Researcher: This site on a GDSL family lipase from Cyanophyceae mixes oily and aromatic side chains with glycine-rich loops. A binder has to cover nonpolar surface without stranding polar groups that would otherwise bond to water.

The target sequence is MVALVAPMQSSNTVQISHQVNQLYVFGDSLSDVGNVLQATGGAYPPSPPYFQGRYSNGSVWVEYLASNLGLTPKQNTNFAYGGATTGSASINGVPGLLAQVQSFTKAHRDINPNALYVLWGGANDYLHGATTNSTLSSENLSRAVQFLSKAGAKKILVANLPDLGKLPSTNNSSYSSALSSLTAAHNLSLAKSLDVLKQELGSDTQIIELDVYSLYQQAITDPAKFGLTNVTSACLNNAASCNNPNKFLFWDGIHPTTAAHQILAKTALKALKTKLSLPPRSELLR

The starting binder, an 86-residue minibinder, is MLYYELVREEGDYVVLEVTDIANPEKKAEKKAKLEGNRLTLTFNEDDPTFSSPKPEEIEFTIRRTPFGPLTFGRRVSDGKPLPNFI

Modelled complex:
Amino acid sequence: MVALVAPMQSSNTVQISHQVNQLYVFGDSLSDVGNVLQATGGAYPPSPPYFQGRYSNGSVWVEYLASNLGLTPKQNTNFAYGGATTGSASINGVPGLLAQVQSFTKAHRDINPNALYVLWGGANDYLHGATTNSTLSSENLSRAVQFLSKAGAKKILVANLPDLGKLPSTNNSSYSSALSSLTAAHNLSLAKSLDVLKQELGSDTQIIELDVYSLYQQAITDPAKFGLTNVTSACLNNAASCNNPNKFLFWDGIHPTTAAHQILAKTALKALKTKLSLPPRSELLR
Amino acid sequence: MLYYELVREEGDYVVLEVTDIANPEKKAEKKAKLEGNRLTLTFNEDDPTFSSPKPEEIEFTIRRTPFGPLTFGRRVSDGKPLPNFI
Repeated sequence: MVALVAPMQSSNTVQISHQVNQLYVFGDSLSDVGNVLQATGGAYPPSPPYFQGRYSNGSVWVEYLASNLGLTPKQNTNFAYGGATTGSASINGVPGLLAQVQSFTKAHRDINPNALYVLWGGANDYLHGATTNSTLSSENLSRAVQFLSKAGAKKILVANLPDLGKLPSTNNSSYSSALSSLTAAHNLSLAKSLDVLKQELGSDTQIIELDVYSLYQQAITDPAKFGLTNVTSACLNNAASCNNPNKFLFWDGIHPTTAAHQILAKTALKALKTKLSLPPRSELLR
Repeated sequence: MLYYELVREEGDYVVLEVTDIANPEKKAEKKAKLEGNRLTLTFNEDDPTFSSPKPEEIEFTIRRTPFGPLTFGRRVSDGKPLPNFI
């Protein structure tokens, strides 16, 4: 009796769904599902050619991730704003990721321990020229994790950056190499900071790292493996889009296509299954 | 790649800071009169710019939010946005 393939007996996806009943999303345009569109009264980003306030031609990765986890739209709460940095300041009226987290934890004394808290930021810190200090941005992300953990978060997903020097807008510019160096330094500093936090927070808080950098490098090196044919150019070019957007990594000069967002979501689900399927090693020593 | 920040408002004028994101020390402060939703930016040869250093008419909007003034704009000549492009 697979009782219609009883979920609790059939897959890791069902197992993860029992552990995760909500997403809370913090970050920038890579995760924004309409916050800037609403704040601008429908003016930005232009929709079309962007999809209903997403900085893409369709849904973004956190929407596909929620769907893959069996969550409804009401179980996916999103605070991400296009243009956000990692910091606590608002720039051009856009709250940074740390500000988003601080505002959230102020409004909620005891947050949902069965939720997955999702952090992805930092691109704007470097692309906007807000900092060339990679430790400042990784420290802001580390502080966001600490605020969430102190408020009761048990599962926190933190993404690193793709190579900012290899975007369609940056790869042929004189600043491409500098952006690549900043990306590498940021990702190294972030990984070190998260390792420290894992030790400090112990088994009470699971920090799951999403390696966006490696995923982009794999897609660029072997695009056919990911169903892609163009990994260097933007599908959207001025007023025209390409004929085959599902074969492109990039929708515009910076943002991935909805097809690439699906790939990101599958990678995130794999990272979750790996981390959340194993009992804590220290369980026997406590 | 260029980044625009509203630094302050002075009556009918806005003061914008334009930064080259690859070299943040290369900045220009631009004071422009905002009439309705239009202003004109002028650039010196050393300033960051969209193209050649010539006046650009910008459709520019300020919206008040709990986090401060949200700004967005686009060039009238070709419709390209003033970024906070992320």

Modeller: Every structure and outcome here is computed, and no binding has been measured. Each trial alters the reference, meaning the best design so far. That is initially the starting binder, which has no reliable predicted position on the target.

Researcher: The first trial changes binder tyrosine 3 to phenylalanine and threonine 71 to leucine, both in strands and without established contacts. What happens?

Modeller: The modelled interaction gets weaker. Each change removes a hydroxyl, but the binder's placement stays uncertain, so contacts offer no explanation.

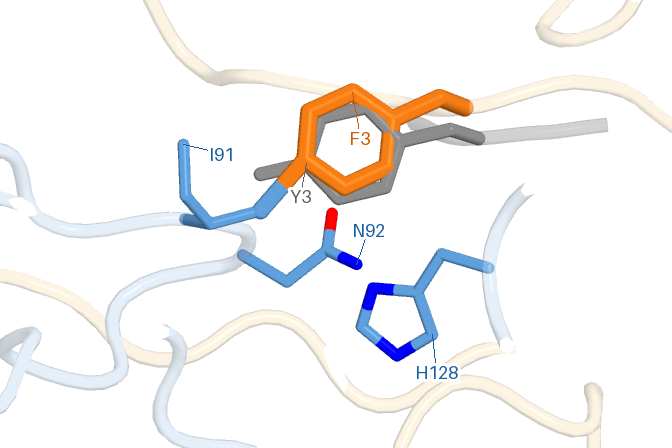
Tyrosine 3 to phenylalanine near target Ile91, Asn92 and His128, with the old side chain gray, the new one orange and target residues blue. Throughout, dashed lines are the polar contacts of just the one model drawn; only those that persist from model to model count as bonds in the text.

Researcher: What about threonine 71 to glutamine alone, keeping that position polar?

Modeller: This also weakens the modelled interaction, with no dependable placement. Polarity alone apparently cannot substitute for threonine here.

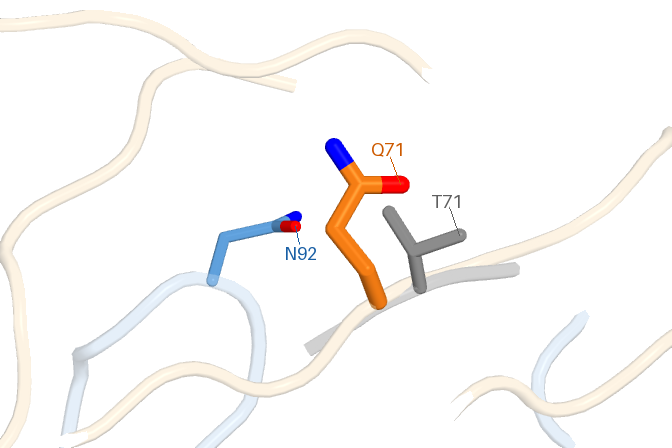
Threonine 71 to glutamine near target Asn92.

Researcher: Take isoleucine 21 to arginine with isoleucine 86 to leucine, two loop residues with no known partners.

Modeller: The modelled interaction stays about the same. Arg21 hydrogen-bonds to the backbone of target Leu127 and lies against Tyr175, while Leu86 grazes target Tyr50, Asp252, Ile254 and His255. These contacts bring no clear gain, so the reference stands.

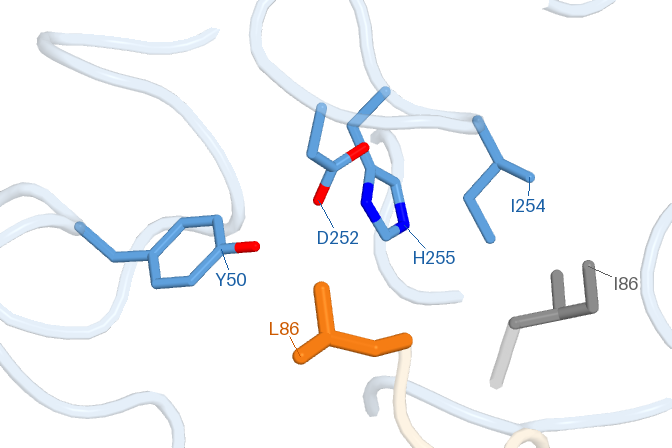
Isoleucine 86 to leucine near target Tyr50, Asp252, Ile254 and His255.

Researcher: And phenylalanine 67 to methionine, in a loop likewise without defined contacts?

Modeller: A weaker modelled interaction results. A flexible nonpolar chain replaces the ring, but the binder remains unsettled and the cause is unclear.

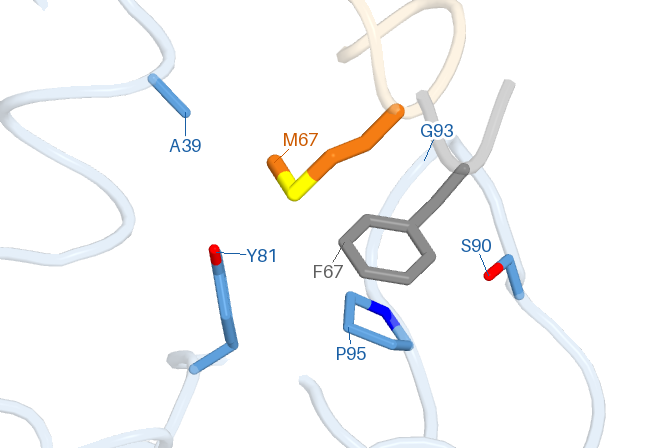
Phenylalanine 67 to methionine near target Ser90, Gly93 and Pro95.

Researcher: Suppose phenylalanine 67 to serine accompanies leucine 70 to histidine, at another position with no established partner.

Modeller: The modelled interaction weakens. Both positions become more polar, but there is no trustworthy arrangement to interpret, and their effects cannot be separated.

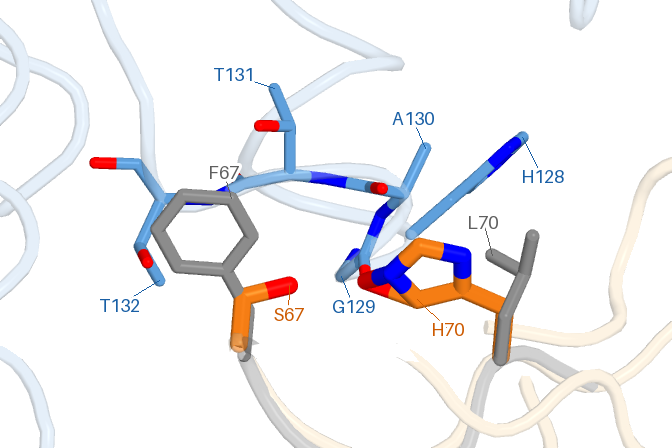
Leucine 70 to histidine and phenylalanine 67 to serine, with target His128, Gly129 and Thr132.

Researcher: How does phenylalanine 67 to methionine fare alongside arginine 63 to glutamate? That strand residue has no defined contact either.

Modeller: Again the modelled interaction is weaker and the placement uncertain. Methionine was already unfavorable alone, so this says little about the charge reversal.

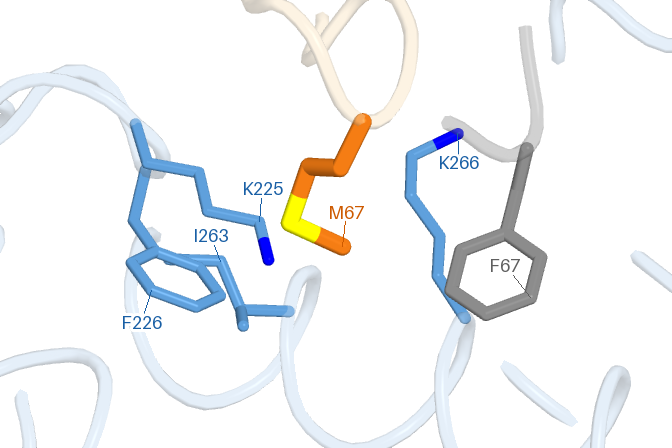
Phenylalanine 67 to methionine, with target Lys225, Phe226, Ile263 and Lys266.

Researcher: Consider glutamate 5 to lysine and phenylalanine 72 to tyrosine, both strand residues without established partners.

Modeller: The modelled interaction gets much stronger, and this becomes the reference. The binder now has a defined position, with Lys5 against target Ile91. Tyr72 rests on target Thr40 and Ala43 and hydrogen-bonds to the Thr40 backbone. Lysine's hydrocarbon stem may suit the isoleucine, and tyrosine adds a hydroxyl that could anchor its ring. Neither change is isolated, so they share the credit.

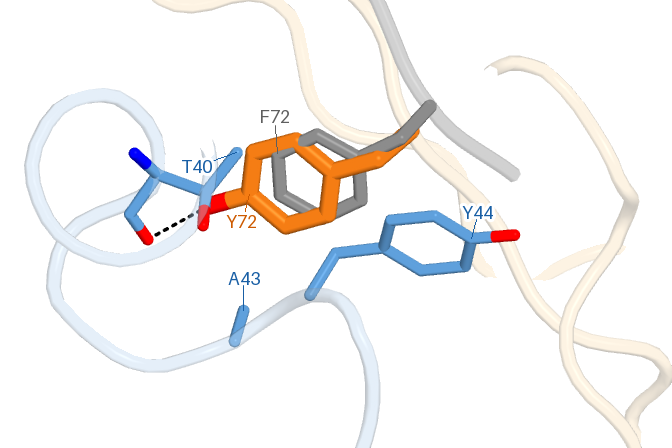
Phenylalanine 72 to tyrosine beside target Thr40, Ala43 and Tyr44.

Researcher: Binder Phe67 now lies against target Gly93 and Pro95. What does phenylalanine 67 to asparagine do?

Modeller: It strengthens the modelled interaction and is carried forward. Asn67 keeps the Gly93 contact and gives up Pro95, while binder Glu25 gains contact with target Tyr175. A smaller residue may let the binder settle differently. Size alone is an uncertain guide, since the earlier serine variant fared poorly, though with a second change and a different reference.

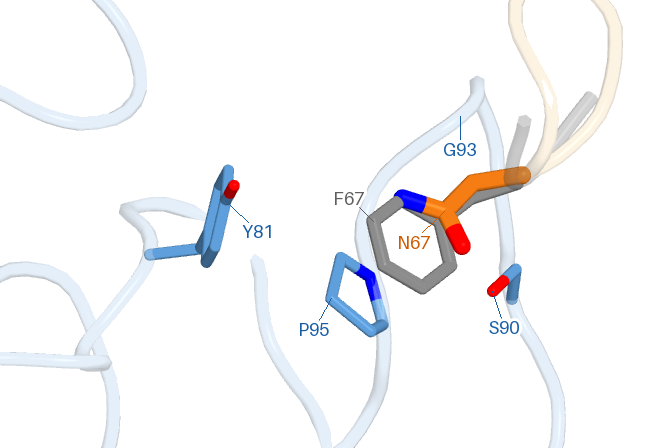
Phenylalanine 67 to asparagine beside target Ser90, Gly93 and Pro95.

Researcher: Next come proline 24 to isoleucine and glycine 68 to histidine. Pro24 nestles against target Leu127, Tyr175 and Leu179, and Gly68 only brushes target Gly93.

Modeller: The modelled interaction becomes far weaker, and the binder loses its reliable placement. Proline restricts a loop's shape, while glycine permits bends that other residues resist. Either substitution could therefore disturb a loop facing the target.

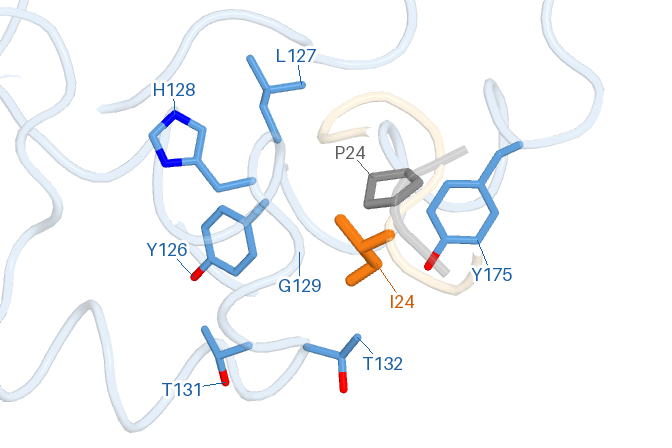
Proline 24 to isoleucine near target Leu127 and Tyr175, with the variant overlaid on the reference's position.

Researcher: What of asparagine 23 to glutamine with tyrosine 72 to arginine? Asn23 hydrogen-bonds to target Ser173 and touches Tyr175, and Tyr72 holds target Thr40 and Ala43.

Modeller: There is a large weakening of the modelled interaction. Gln23 finds no lasting partner, while Arg72 reaches target Val36 and Tyr44 and bonds to the Gly82 backbone. The binder shifts, losing the bonds from its Ala22 to target Ser173 and its Lys27 to target Gly129. The new contacts apparently cannot compensate, though either change could drive the shift.

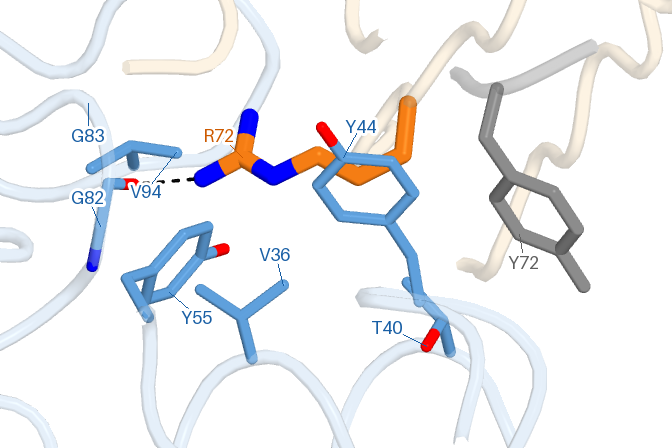
Tyrosine 72 to arginine among target Val36, Thr40, Tyr44 and Gly82.

Researcher: Another trial pairs glutamate 25 to phenylalanine with leucine 70 to threonine. Glu25 touches and hydrogen-bonds to target Tyr175, and Leu70 covers target Ala39, Thr40 and Gly93.

Modeller: The modelled interaction gets much weaker. Phe25 spreads over target Thr132, Tyr175, Ala178 and Leu182 but cannot make the side-chain hydrogen bond. Thr70 only skims target Gly93, and nearby binder Arg63 loses its bond to target Ala39, while Tyr72 loses its packing against target Thr40. Threonine may be too short to fill leucine's space, although the Glu25 loss could also matter.

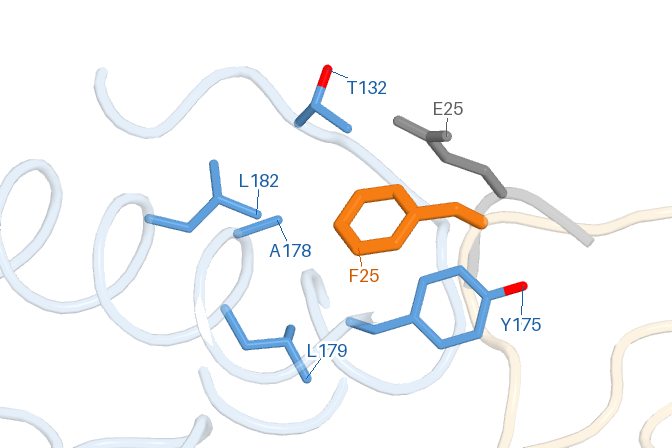
Glutamate 25 to phenylalanine beside target Thr132, Tyr175, Ala178 and Leu182.

Researcher: Now tyrosine 3 to phenylalanine comes with proline 81 to methionine. Tyr3 leans on target His128 and hydrogen-bonds to it and Asn92, while Pro81 touches target Tyr44 and Pro46.

Modeller: The modelled interaction is stronger, making this the reference. Phe3 keeps the His128 contact without the hydrogen bonds, and Met81 keeps proline's partners. Backbone hydrogen bonds appear from binder Asn67 to target Ser90 and binder Asn84 to target Asn92, while one from binder Leu82 to target Tyr44 disappears. Removing proline may let that loop adjust, but neither change is tested alone.

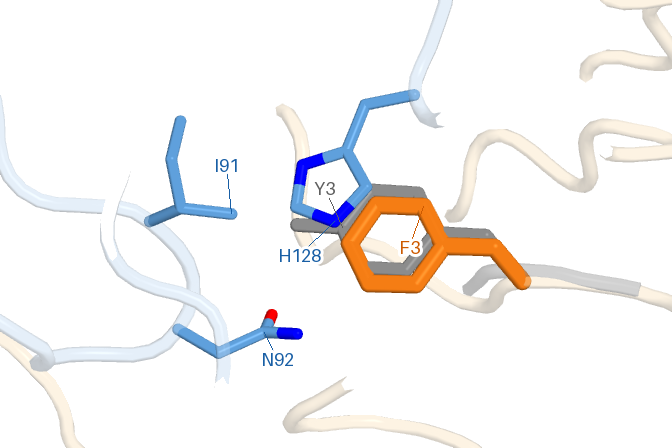
Tyrosine 3 to phenylalanine beside target Ile91, Asn92 and His128.

Researcher: What follows from tyrosine 4 to phenylalanine and alanine 22 to aspartate? Their backbones hydrogen-bond to target Asn92 and Ser173, respectively.

Modeller: The modelled interaction weakens. Phe4 keeps its backbone bond, and Asp22 also bonds to target Ser173. However, binder Asn23 slips off target Tyr175, and Pro24 leaves target Leu127 and Leu179. The added charge may displace this loop from its nonpolar patch, though the Tyr4 change cannot be excluded.

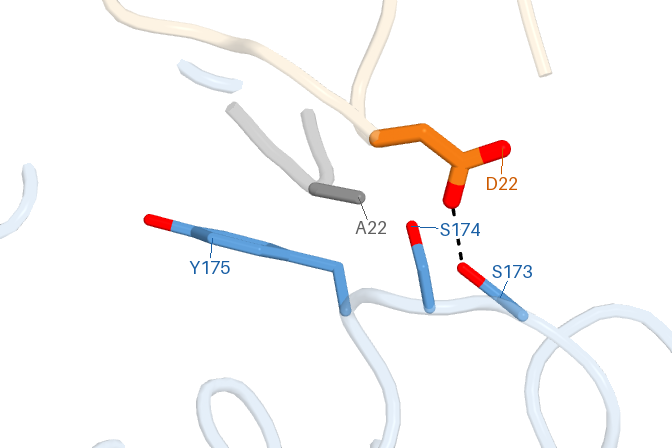
Alanine 22 to aspartate near target Ser173, Ser174 and Tyr175.

Researcher: Suppose we return phenylalanine 3 to tyrosine and change threonine 71 to leucine. Phe3 touches target His128, and Thr71 bonds to target Asn92 through both backbone and side chain.

Modeller: That makes the modelled interaction weaker. Tyr3 touches His128 without recovering its hydrogen bonds, and Leu71 makes only glancing contact with Asn92. Threonine offers a short-reach hydroxyl and favors strand geometry, which may explain why the earlier leucine and glutamine variants also fared poorly. Only glutamine was tried alone.

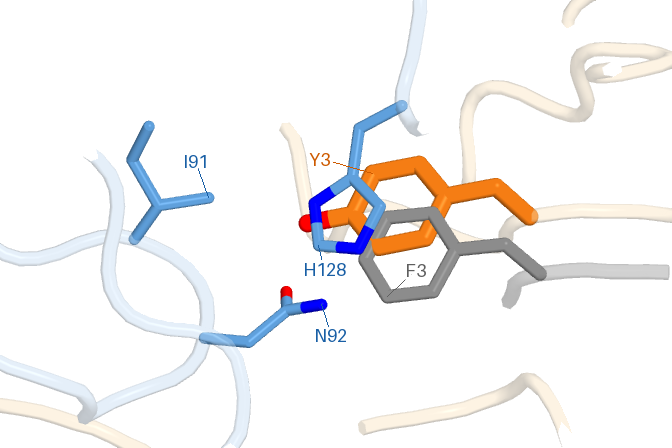
Phenylalanine 3 to tyrosine beside target Ile91, Asn92 and His128.

Researcher: How about asparagine 67 to glutamate with asparagine 84 to alanine? Asn67 touches target Pro95 and bonds through its backbone to Ser90, while the Asn84 backbone bonds to target Asn92.

Modeller: The modelled interaction is far weaker. Glu67 retains Pro95 and Ala84 grazes target Tyr44, but both backbone bonds vanish. The binder shifts, and its Asn23 and Pro24 lose packing around target Tyr175 and Leu127. Asparagine tolerates unusual backbone angles, so either residue may have been supporting the loop shape those bonds need.

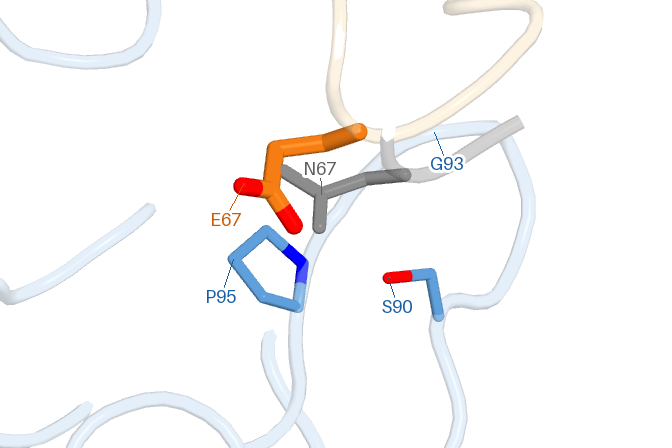
Asparagine 67 to glutamate beside target Ser90, Gly93 and Pro95.

Researcher: And lysine 27 to glutamine with leucine 82 to alanine? Lys27 bonds to the backbone of target His128 and Gly129, while Leu82 lightly touches target Tyr44.

Modeller: The modelled interaction gets weaker. Gln27 has no persistent partner, perhaps lacking lysine's reach and charge for backbone carbonyls. Ala82 gains a backbone bond to target Tyr44, but binder Tyr72 and Asn84 lose their bonds to target Thr40 and Asn92. Either change may contribute.

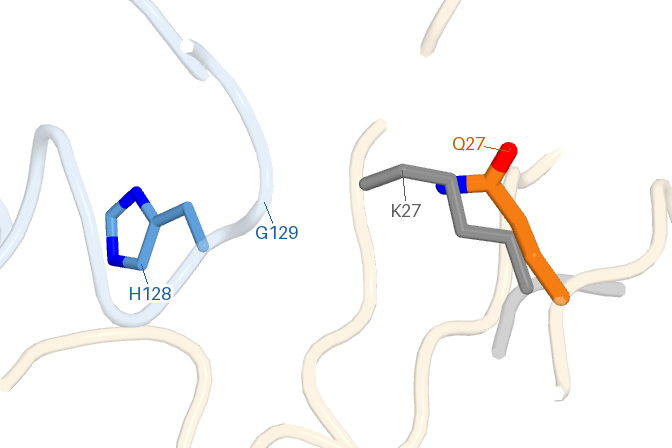
Lysine 27 to glutamine near target His128 and Gly129.

Researcher: Which design comes out best overall?

Modeller: The one carrying Phe3, Lys5, Asn67, Tyr72 and Met81. Its modelled interaction is far stronger than the start's, and its interface is confidently predicted.

Its sequence is MLFYKLVREEGDYVVLEVTDIANPEKKAEKKAKLEGNRLTLTFNEDDPTFSSPKPEEIEFTIRRTPNGPLTYGRRVSDGKMLPNFI

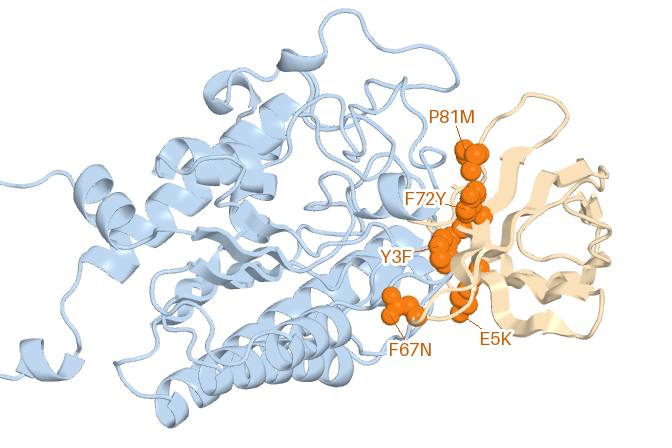
The final complex, with the target pale blue, the binder pale orange and side chains differing from the start as orange spheres.

Researcher: What does this target want from a binder?

Modeller: The predictions favor hydrogen bonds to its loop around Asn92, flanked by nonpolar contacts. Binder residues 4, 6, 71 and 84 meet Asn92 through their backbones, with Thr71 adding its hydroxyl, and Pro69 pairs with target Gly93. Asparagine is favored at binder position 67, with phenylalanine at 3 and lysine at 5 beside target His128 and Ile91.

On one flank, the predictions favor leucine at 70 and tyrosine at 72 against target Thr40, with methionine at 81 by target Tyr44. Binder Phe85 and Ile86 also make extensive contacts, though Phe85 is never varied. On the other flank, they favor a compact loop of Ala22, Asn23, Pro24 and Glu25 around target Ser173 and Tyr175, with binder Lys27 reaching the target backbone at His128 and Gly129.

They argue against replacing Thr71, shortening Leu70 or Lys27, adding negative charge at 22 or 67, and disturbing Pro24, Gly68 or Asn84. Most of these warnings come from paired changes and are tentative, but new local contacts repeatedly fail to make up for those lost elsewhere.